Designing a minibinder for Stage 0 sporulation protein A homolog

The target is Stage 0 sporulation protein A homolog from Oscillospiraceae, possibly a single domain of it.

Target sequence: MEILLVDDERLARACTQSMLEEILSGVEVRFHHASTAAQALEWLEDRGAPDLAIVDYKMPKCSGLELVERAGPCCPGTVWVLLSGYDLADERSRIEAAGVRFTLSKPAGVEEFSTVVSHIWGNGGAMP

Starting binder sequence: QLSPGEPPTPENIAEYRRRFGDGEDSASEILEALELVLAYYDEENDDVFELVVFLFKQYLKALRA

Predicted starting complex, target first:
């Protein structure tokens, strides 16, 4: 299973990985890190689509929503999760149109990420 | 509102410890260590960064015990 983490804060990405490792214990997972939307786009061009992408909304130069809008058409099987410390009510139509599957309020913890994982792979079905 | 599985940060660690760190268990001890290390947090310092990540992983494991 391939997971892409996009966040300009190094600690946030590392903590998200740690939480997902606990939730996905016993599953072989590869984590990929990008600190910018540009790095994420380069990775997607080089390596192809991940199974799950956790993307921070607020990033310099290119927001996480803009990243999903640009990358989503090339990643039809990817589950996109958007993290935000802001109320995104004004962006709801845009978020849905981009194909974002979940939005989580920061700080997001194990319970929030467990809920996302259970909706994607409910009943503990086989992982890719 | 904070839950025990949310990431501790330099900004929230005091509240995190007030809510979850007053017990006698290993999770509370790890939170005390996290608060000490986060006081010196610098994302450019790999040793401090890796120690914070290590302690957070231990905290998550302690919560599941």
């Amino acid at each position: 299973m391939e997971i892409l983490l996009v966040d300009d804060e190094r600690l946030a990405r590392a903590c998200t990985q740690s939480m997902l490792e606990e939730i996905l214990s016993g599953v072989e997972v590869r984590f990929h890190h990008a600190s910018t939307a540009a790095q994420a786009l380069e990775w997607l061009e080089d390596r192809g689509a991940p199974d799950l992408a956790i993307v921070d909304y607020k990033m310099p130069k290119c927001s996480g929503l803009e990243l999903v809008e640009r990358a989503g058409p090339c990643c039809p099987g990817t589950v996109w999760v958007l993290l935000s410390g802001y109320d995104l009510a004004d962006e709801r139509s845009r978020i849905e149109a981009a194909g974002v599957r979940f939005t989580l309020s920061k700080p997001a913890g194990v319970e929030e990420f467990s809920t996302v994982v259970s909706h994607i792979w409910g009943n503990g079905g086989a992982m890719p | 509102q904070l839950s025990p599985g949310e990431p501790p940060t330099p900004e929230n660690i005091a509240e995190y410890r007030r809510r979850f760190g007053d017990g006698e268990d290993s999770a509370s001890e790890i939170l005390e260590a996290l608060e000490l290390v986060l006081a010196y947090y610098d994302e450019e310092n790999d040793d401090v960064f890796e120690l914070v990540v290590f302690l957070f992983k231990q905290y998550l494991k302690a919560l599941r015990a």

All structures and binding outcomes here are computer predictions, not measurements.

1. Is the D46Y variant predicted to bind the target worse than the parent, the best design so far? Result: No, it is predicted to be about equivalent. Asp46, in the binder's third helix, forms a salt bridge with target Arg10, whereas tyrosine packs against that arginine. Binder Pro7 also loses contact with target Cys15 and Met19, and binder Val53 with target Ala14. The salt bridge appears replaceable, and the starting design remains the parent.

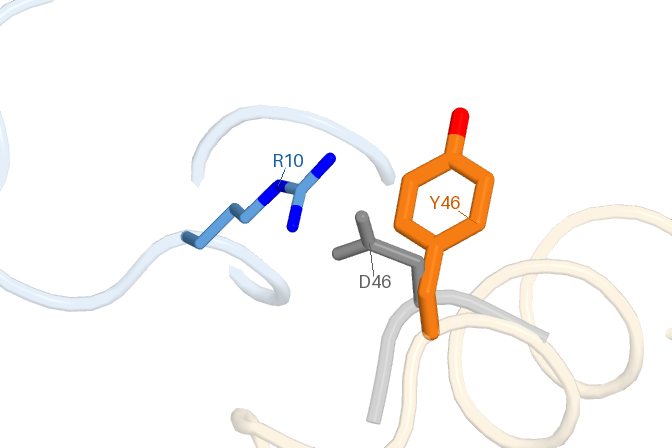
D46Y beside target Arg10, with the old side chain in gray, the new one in orange and the target in blue. Each close-up shows one of several predicted models, with close polar atoms joined by dashes; some don't hold up in repeat predictions, and the text doesn't count them.

2. Would you expect F56H to destabilise the complex? Result: No, its predicted stability stays about the same. Phe56, in helix 3, lies against target Cys15, Ser18 and Met19. Histidine keeps only Cys15, and binder Pro7 loses its contacts. A smaller, more polar ring seems to be enough here, but the swap is not kept.

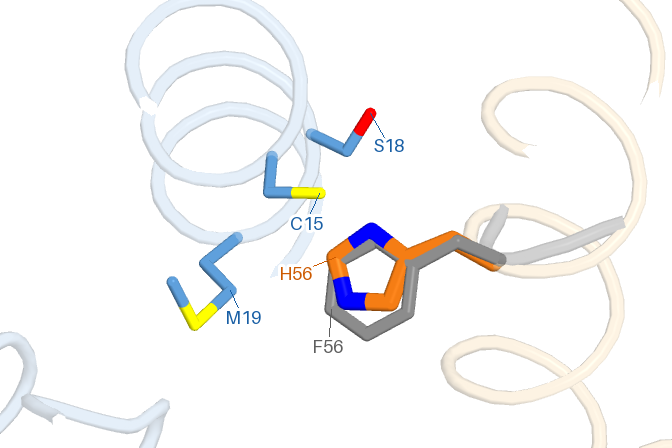
F56H with target Cys15, Ser18 and Met19.

3. True or false: with P7Y, the binder is predicted to bind less well than the parent. Result: False; it is expected to bind about as well. Pro7, in the binder's N-terminal loop, rests on target Cys15 and Met19. Tyrosine reaches target Ala12 and Cys15 instead, while binder Val52 loses target Leu11. Trading one nonpolar contact for another apparently gains nothing, and the parent stays.

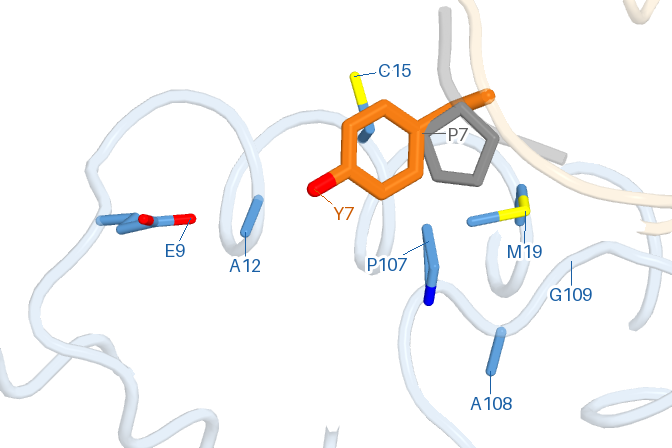
P7Y among target residues including Ala12, Cys15 and Met19.

4. Does F49K strengthen predicted binding? Result: No, predicted binding gets far weaker, and the swap is dropped. In the parent, Phe49 of helix 3 covers target Arg10, Leu11 and Ala14. The lysine variant cannot be placed reliably on the target, so its contacts are unknown. It probably suffers both from losing the ring's hydrophobic surface and from bringing a positive charge close to Arg10.

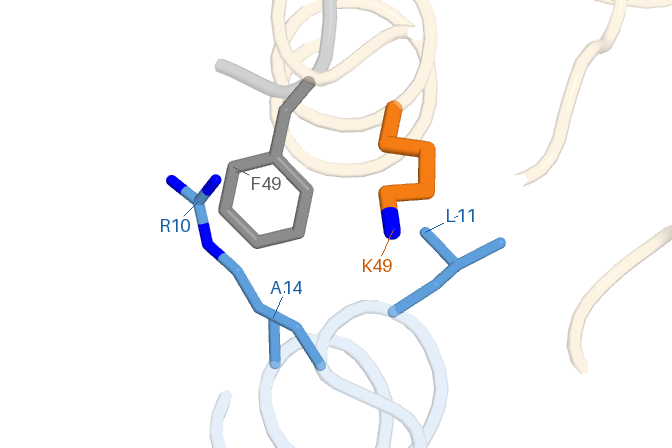
F49K with target Arg10, Leu11 and Ala14.

5. Claim: K61L is predicted to make a better binder than the parent. Agree or disagree? Result: Disagree; the two are predicted to be about equal. Lys61, in helix 3, only grazes target Glu22, and leucine does the same. Binder Pro7 and Val53 lose their contacts with little apparent cost. Position 61 seems too peripheral for a hydrophobic side chain to help, and the parent is unchanged.

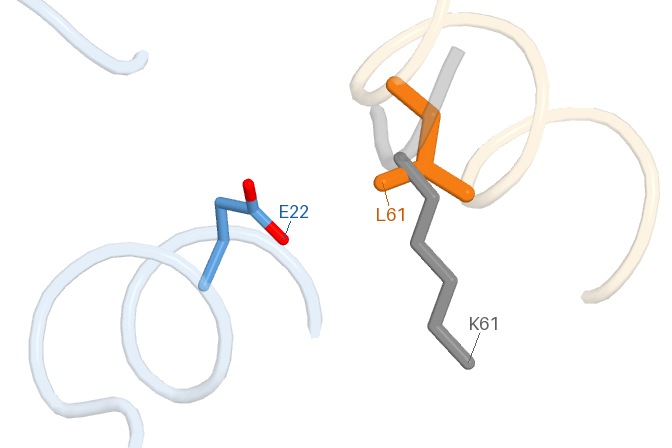
K61L beside target Glu22.

6. Where does E6Q land relative to the parent in predicted binding? Result: On par, so it is not adopted. Glu6, in the N-terminal loop, leans on target Pro107 and Gly109, near the like charge of target Glu112. Glutamine keeps the packing, removes the charge and hydrogen bonds to the backbone of Pro107. These look like gains, so the level outcome suggests that this part of the loop contributes little.

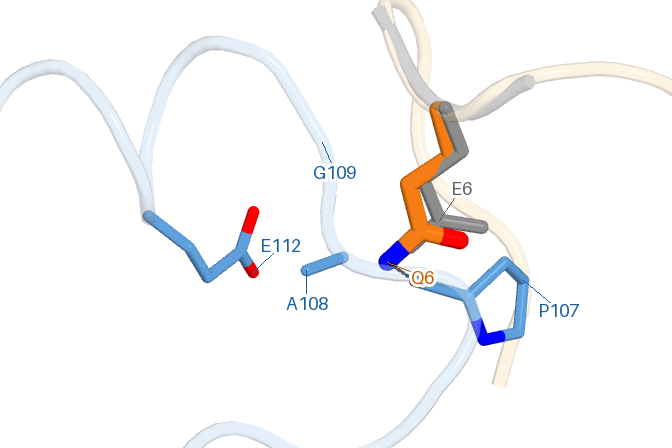
E6Q with target Pro107, Ala108, Gly109 and Glu112.

7. Is the D46Q variant predicted to be worse at binding than the parent? Result: No, it comes out about equivalent. In place of the salt bridge from binder Asp46 to target Arg10, glutamine makes a neutral hydrogen bond. Together with D46Y, this suggests that position 46 can engage the arginine in several ways and does not require a charge. Aspartate stays.

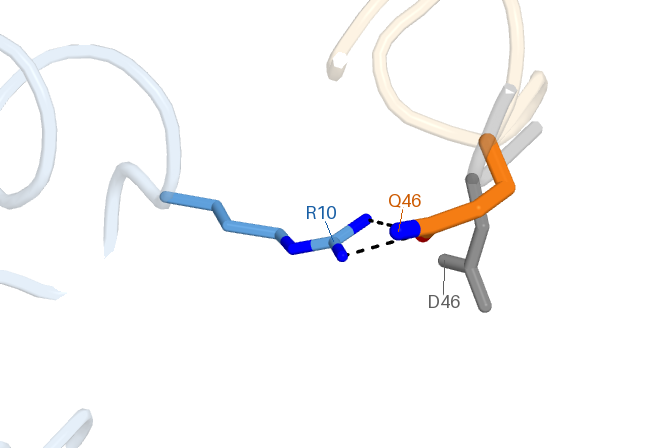
D46Q beside target Arg10.

8. Would you expect E6D to destabilise the complex? Result: No, predicted stability hardly moves. The shorter acid still packs against target Pro107, exchanges packing on target Gly109 for a hydrogen bond to its backbone, and remains near target Glu112. Neither shortening nor neutralising this binder side chain seems to matter much, and Glu6 is retained.

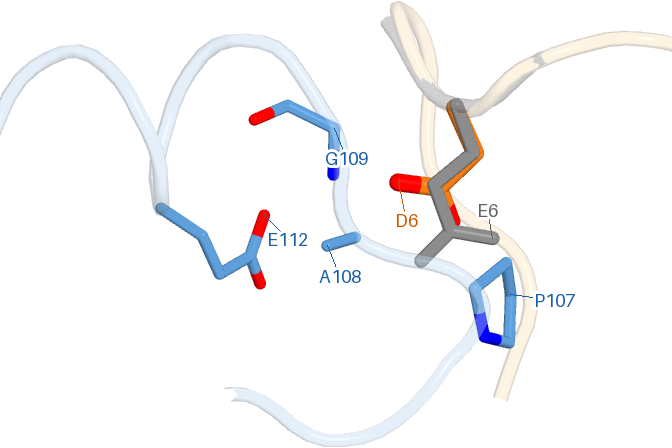
E6D with target Pro107, Ala108, Gly109 and Glu112.

9. True or false: with V52P, the binder is no longer predicted to bind as well as the parent. Result: True, it is predicted to bind less well and is set aside. Binder Val52 makes a hydrophobic contact with target Leu11, and the variant has no dependable bound structure. P7Y loses that contact without penalty, so the likelier cause is the backbone: proline cannot donate a helical hydrogen bond and may distort helix 3 in mid-interface.

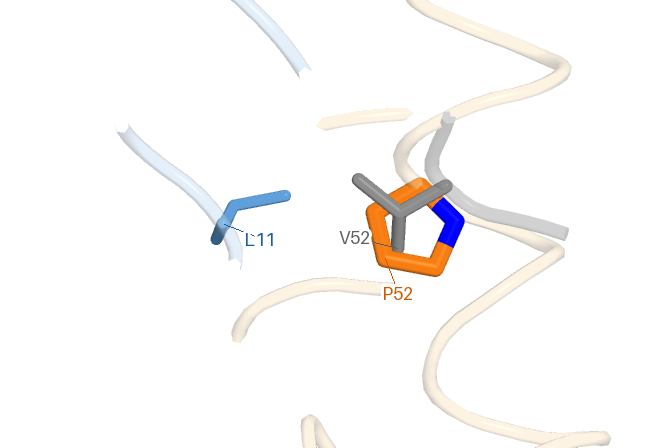
V52P beside target Leu11.

10. Does R64Q strengthen predicted binding? Result: No, it stays about the same. Arg64, near the end of the binder's helix 3, just brushes target Glu22, and so does glutamine. The positive charge is evidently doing little despite the nearby acid, and another polar side chain adds nothing. The parent stands.

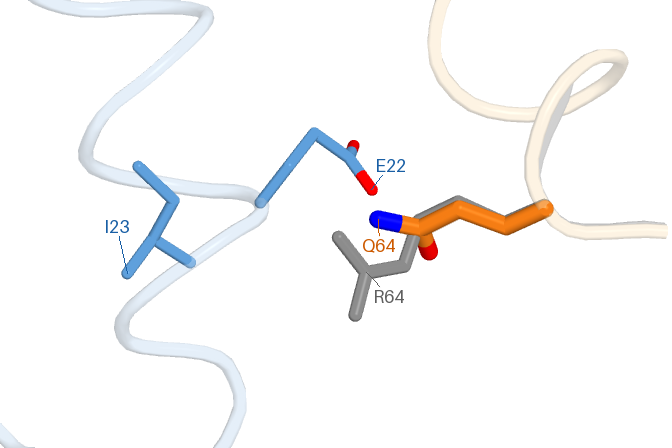
R64Q with target Glu22 and Ile23.

11. Claim: L60Y is predicted to improve on the parent. Agree or disagree? Result: Disagree; it is predicted to bind far worse and is discarded. Leu60, in helix 3, sits against target Ser18, Met19 and Glu22. No trustworthy arrangement of the complex emerges with tyrosine. A plausible reading is that the space suits a compact aliphatic side chain and cannot take a longer, rigid ring tipped with a hydroxyl.

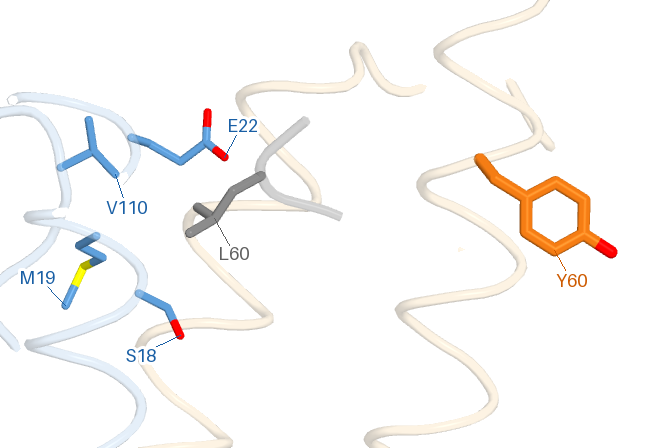
L60Y laid onto the parent's pose, with target Ser18, Met19, Glu22 and Val110.

12. Where does K61P land relative to the parent in predicted binding? Result: On par, and it is not carried forward. Proline packs against target Glu22, which lysine hardly reaches, while binder Pro7 and Val53 again lose their contacts. Proline may be tolerated here, unlike at position 52, because a disturbance near the helix's end leaves most of the binding face intact.

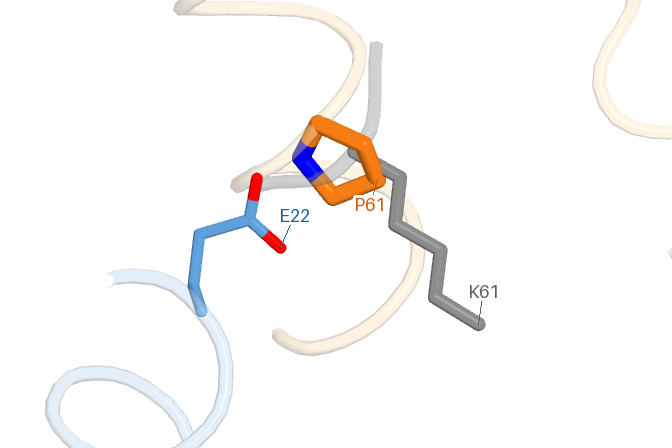
K61P beside target Glu22.

13. Is the F56N variant predicted to bind worse than the parent? Result: Yes, it is predicted to be worse, so Phe56 stays. The parent's ring spans target Cys15, Ser18 and Met19, but with asparagine the binder's placement is uncertain. Since histidine is tolerated, some polarity seems acceptable. Asparagine probably lacks the bulk and flat ring surface to cover this patch.

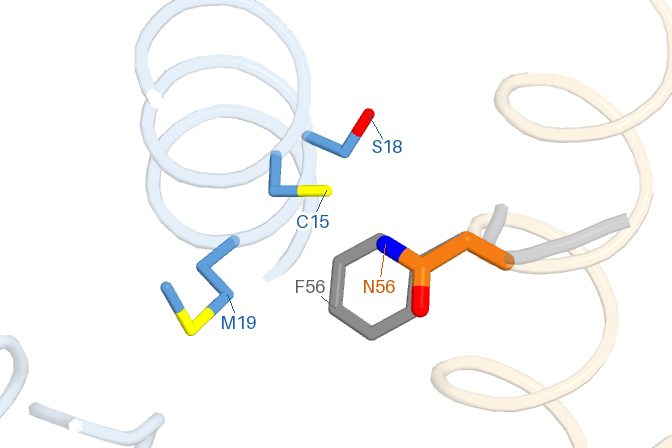
F56N with target Cys15, Ser18 and Met19.

14. Would you expect R64M to destabilise the complex? Result: No, the complex is predicted to be more stable, and this design becomes the parent. Where arginine scarcely meets target Glu22, methionine packs against Glu22, Ile23 and Val110. Binder Pro7 and Val53 lose their contacts, as they do in several neutral designs. Because glutamine gives no gain here, the benefit likely comes from a flexible, nonpolar side chain reaching the target's hydrophobic residues, rather than from removing the charge.

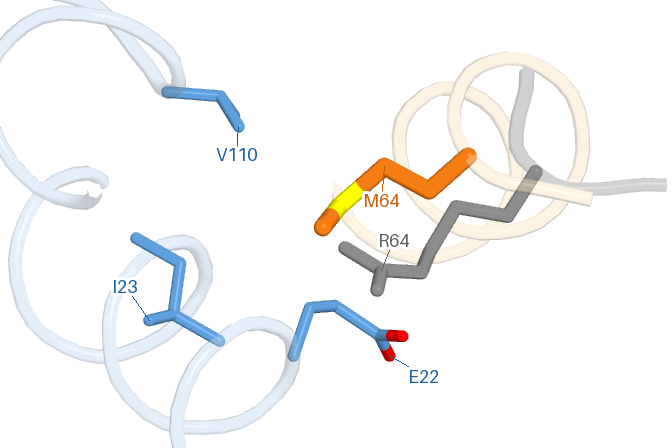
R64M with target Glu22, Ile23 and Val110.

15. True or false: with F49E, predicted binding falls below that of the parent, which now carries R64M. Result: True, it is predicted to bind less well, and the swap is rejected. Glutamate packs against target Arg10 and forms a salt bridge with it, but gives up the ring's contacts with target Leu11 and Ala14. With both charges faring poorly at position 49, hydrophobic coverage appears to be worth more than an ion pair.

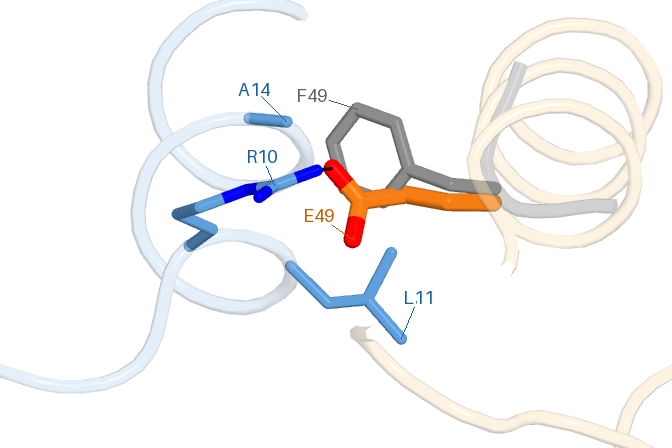
F49E with target Arg10, Leu11 and Ala14.

16. Does E43D strengthen predicted binding? Result: Yes, it does, and the new parent carries both R64M and E43D. Glu43, in the binder's loop before helix 3, holds target Arg10 through a backbone hydrogen bond. Aspartate keeps that bond and adds packing and a salt bridge to the same arginine. The charge is unchanged, so the shorter side chain probably puts its carboxylate in a better position.

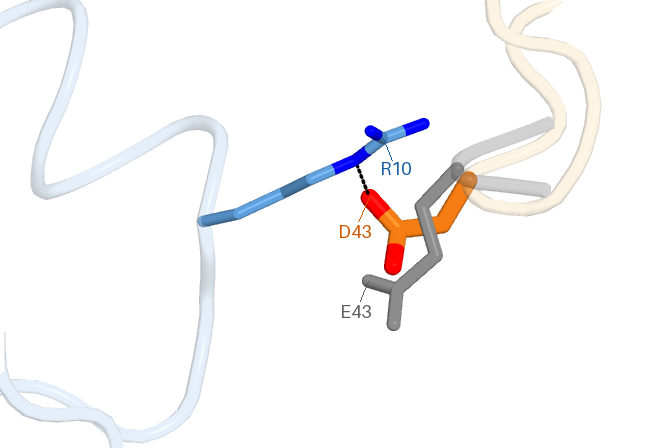
E43D beside target Arg10.

17. Claim: E44F is predicted to bind better than the parent. Agree or disagree? Result: Disagree; it is predicted to bind worse and is not kept. Glu44, in the same loop, has only slight contact with target Arg10. Phenylalanine packs against target Leu11, but binder Asp43 loses both its backbone hydrogen bond and its salt bridge to Arg10. The ring may shift the loop, costing more in polar contacts than it gains in packing.

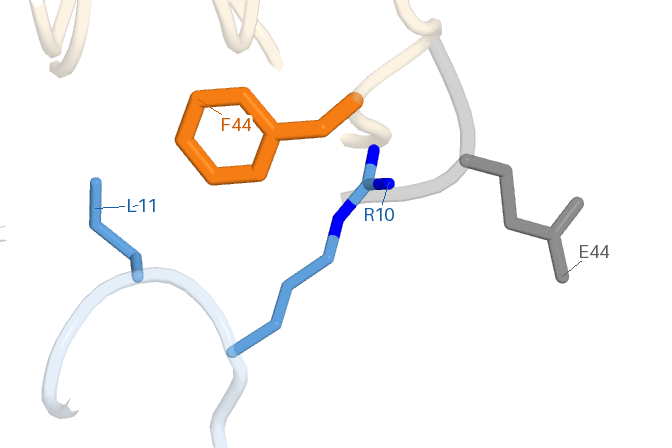
E44F with target Arg10 and Leu11.

18. Where does P8I land relative to the parent in predicted binding? Result: Above it, so the swap is kept. Position 8 lies in the binder's N-terminal loop, and neither proline nor isoleucine touches the target consistently. The contacts do not explain the gain, though an indirect effect on the loop's shape is possible.

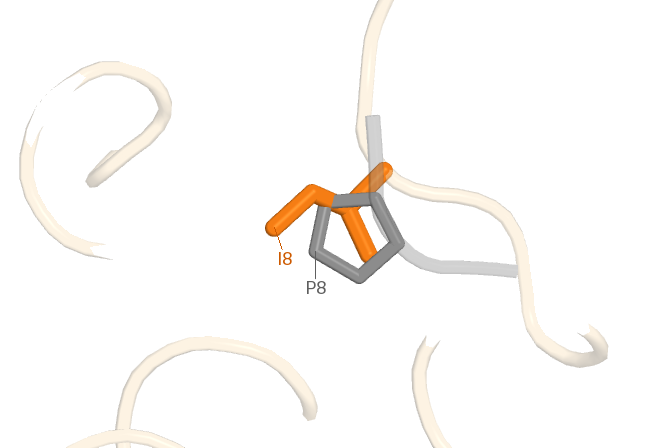
P8I, with no target residue close enough to be drawn.

The best design combines R64M, E43D and P8I. It is predicted to bind far better than the starting design, and its interface is modelled with confidence.

Final binder sequence: QLSPGEPITPENIAEYRRRFGDGEDSASEILEALELVLAYYDDENDDVFELVVFLFKQYLKALMA

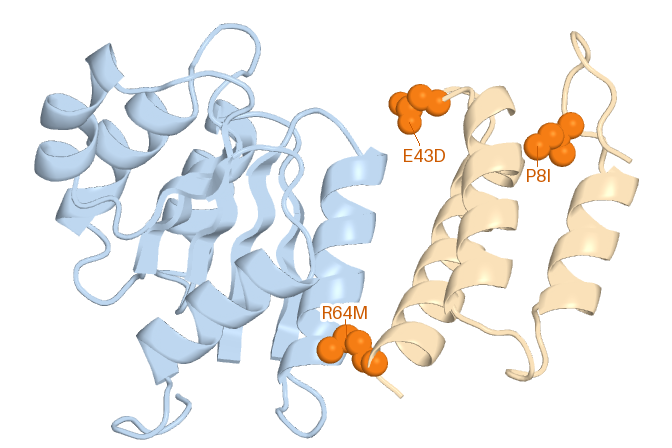
The final complex, with the target in pale blue, the binder in pale orange and the side chains that differ from the start as orange spheres.

What do the predictions favor against this target? Chiefly, they favor an intact binder helix laying nonpolar side chains along the target's helical surface from Arg10 to Ile23. Position 49 is best served by a hydrophobic ring over target Arg10, Leu11 and Ala14. Position 56 suits a ring against target Cys15, Ser18 and Met19, with histidine tolerated. Position 60 suits a compact leucine, and position 64 a methionine that extends the packing to target Ile23 and Val110. Binder Tyr41 and Val52 add contacts with target Leu11, and binder Lys57 with target Ser18, though positions 41 and 57 are untested.

At target Arg10, the predictions favor a short acid at binder position 43, supported by a more forgiving position 46. Binder positions 6, 7 and 61 tolerate the swaps tried, while isoleucine at 8 helps for unclear reasons. The predictions argue against a charge at 49, proline at 52, a small amide at 56, tyrosine at 60, and a bulky ring at 44 that disrupts the loop's hold on Arg10.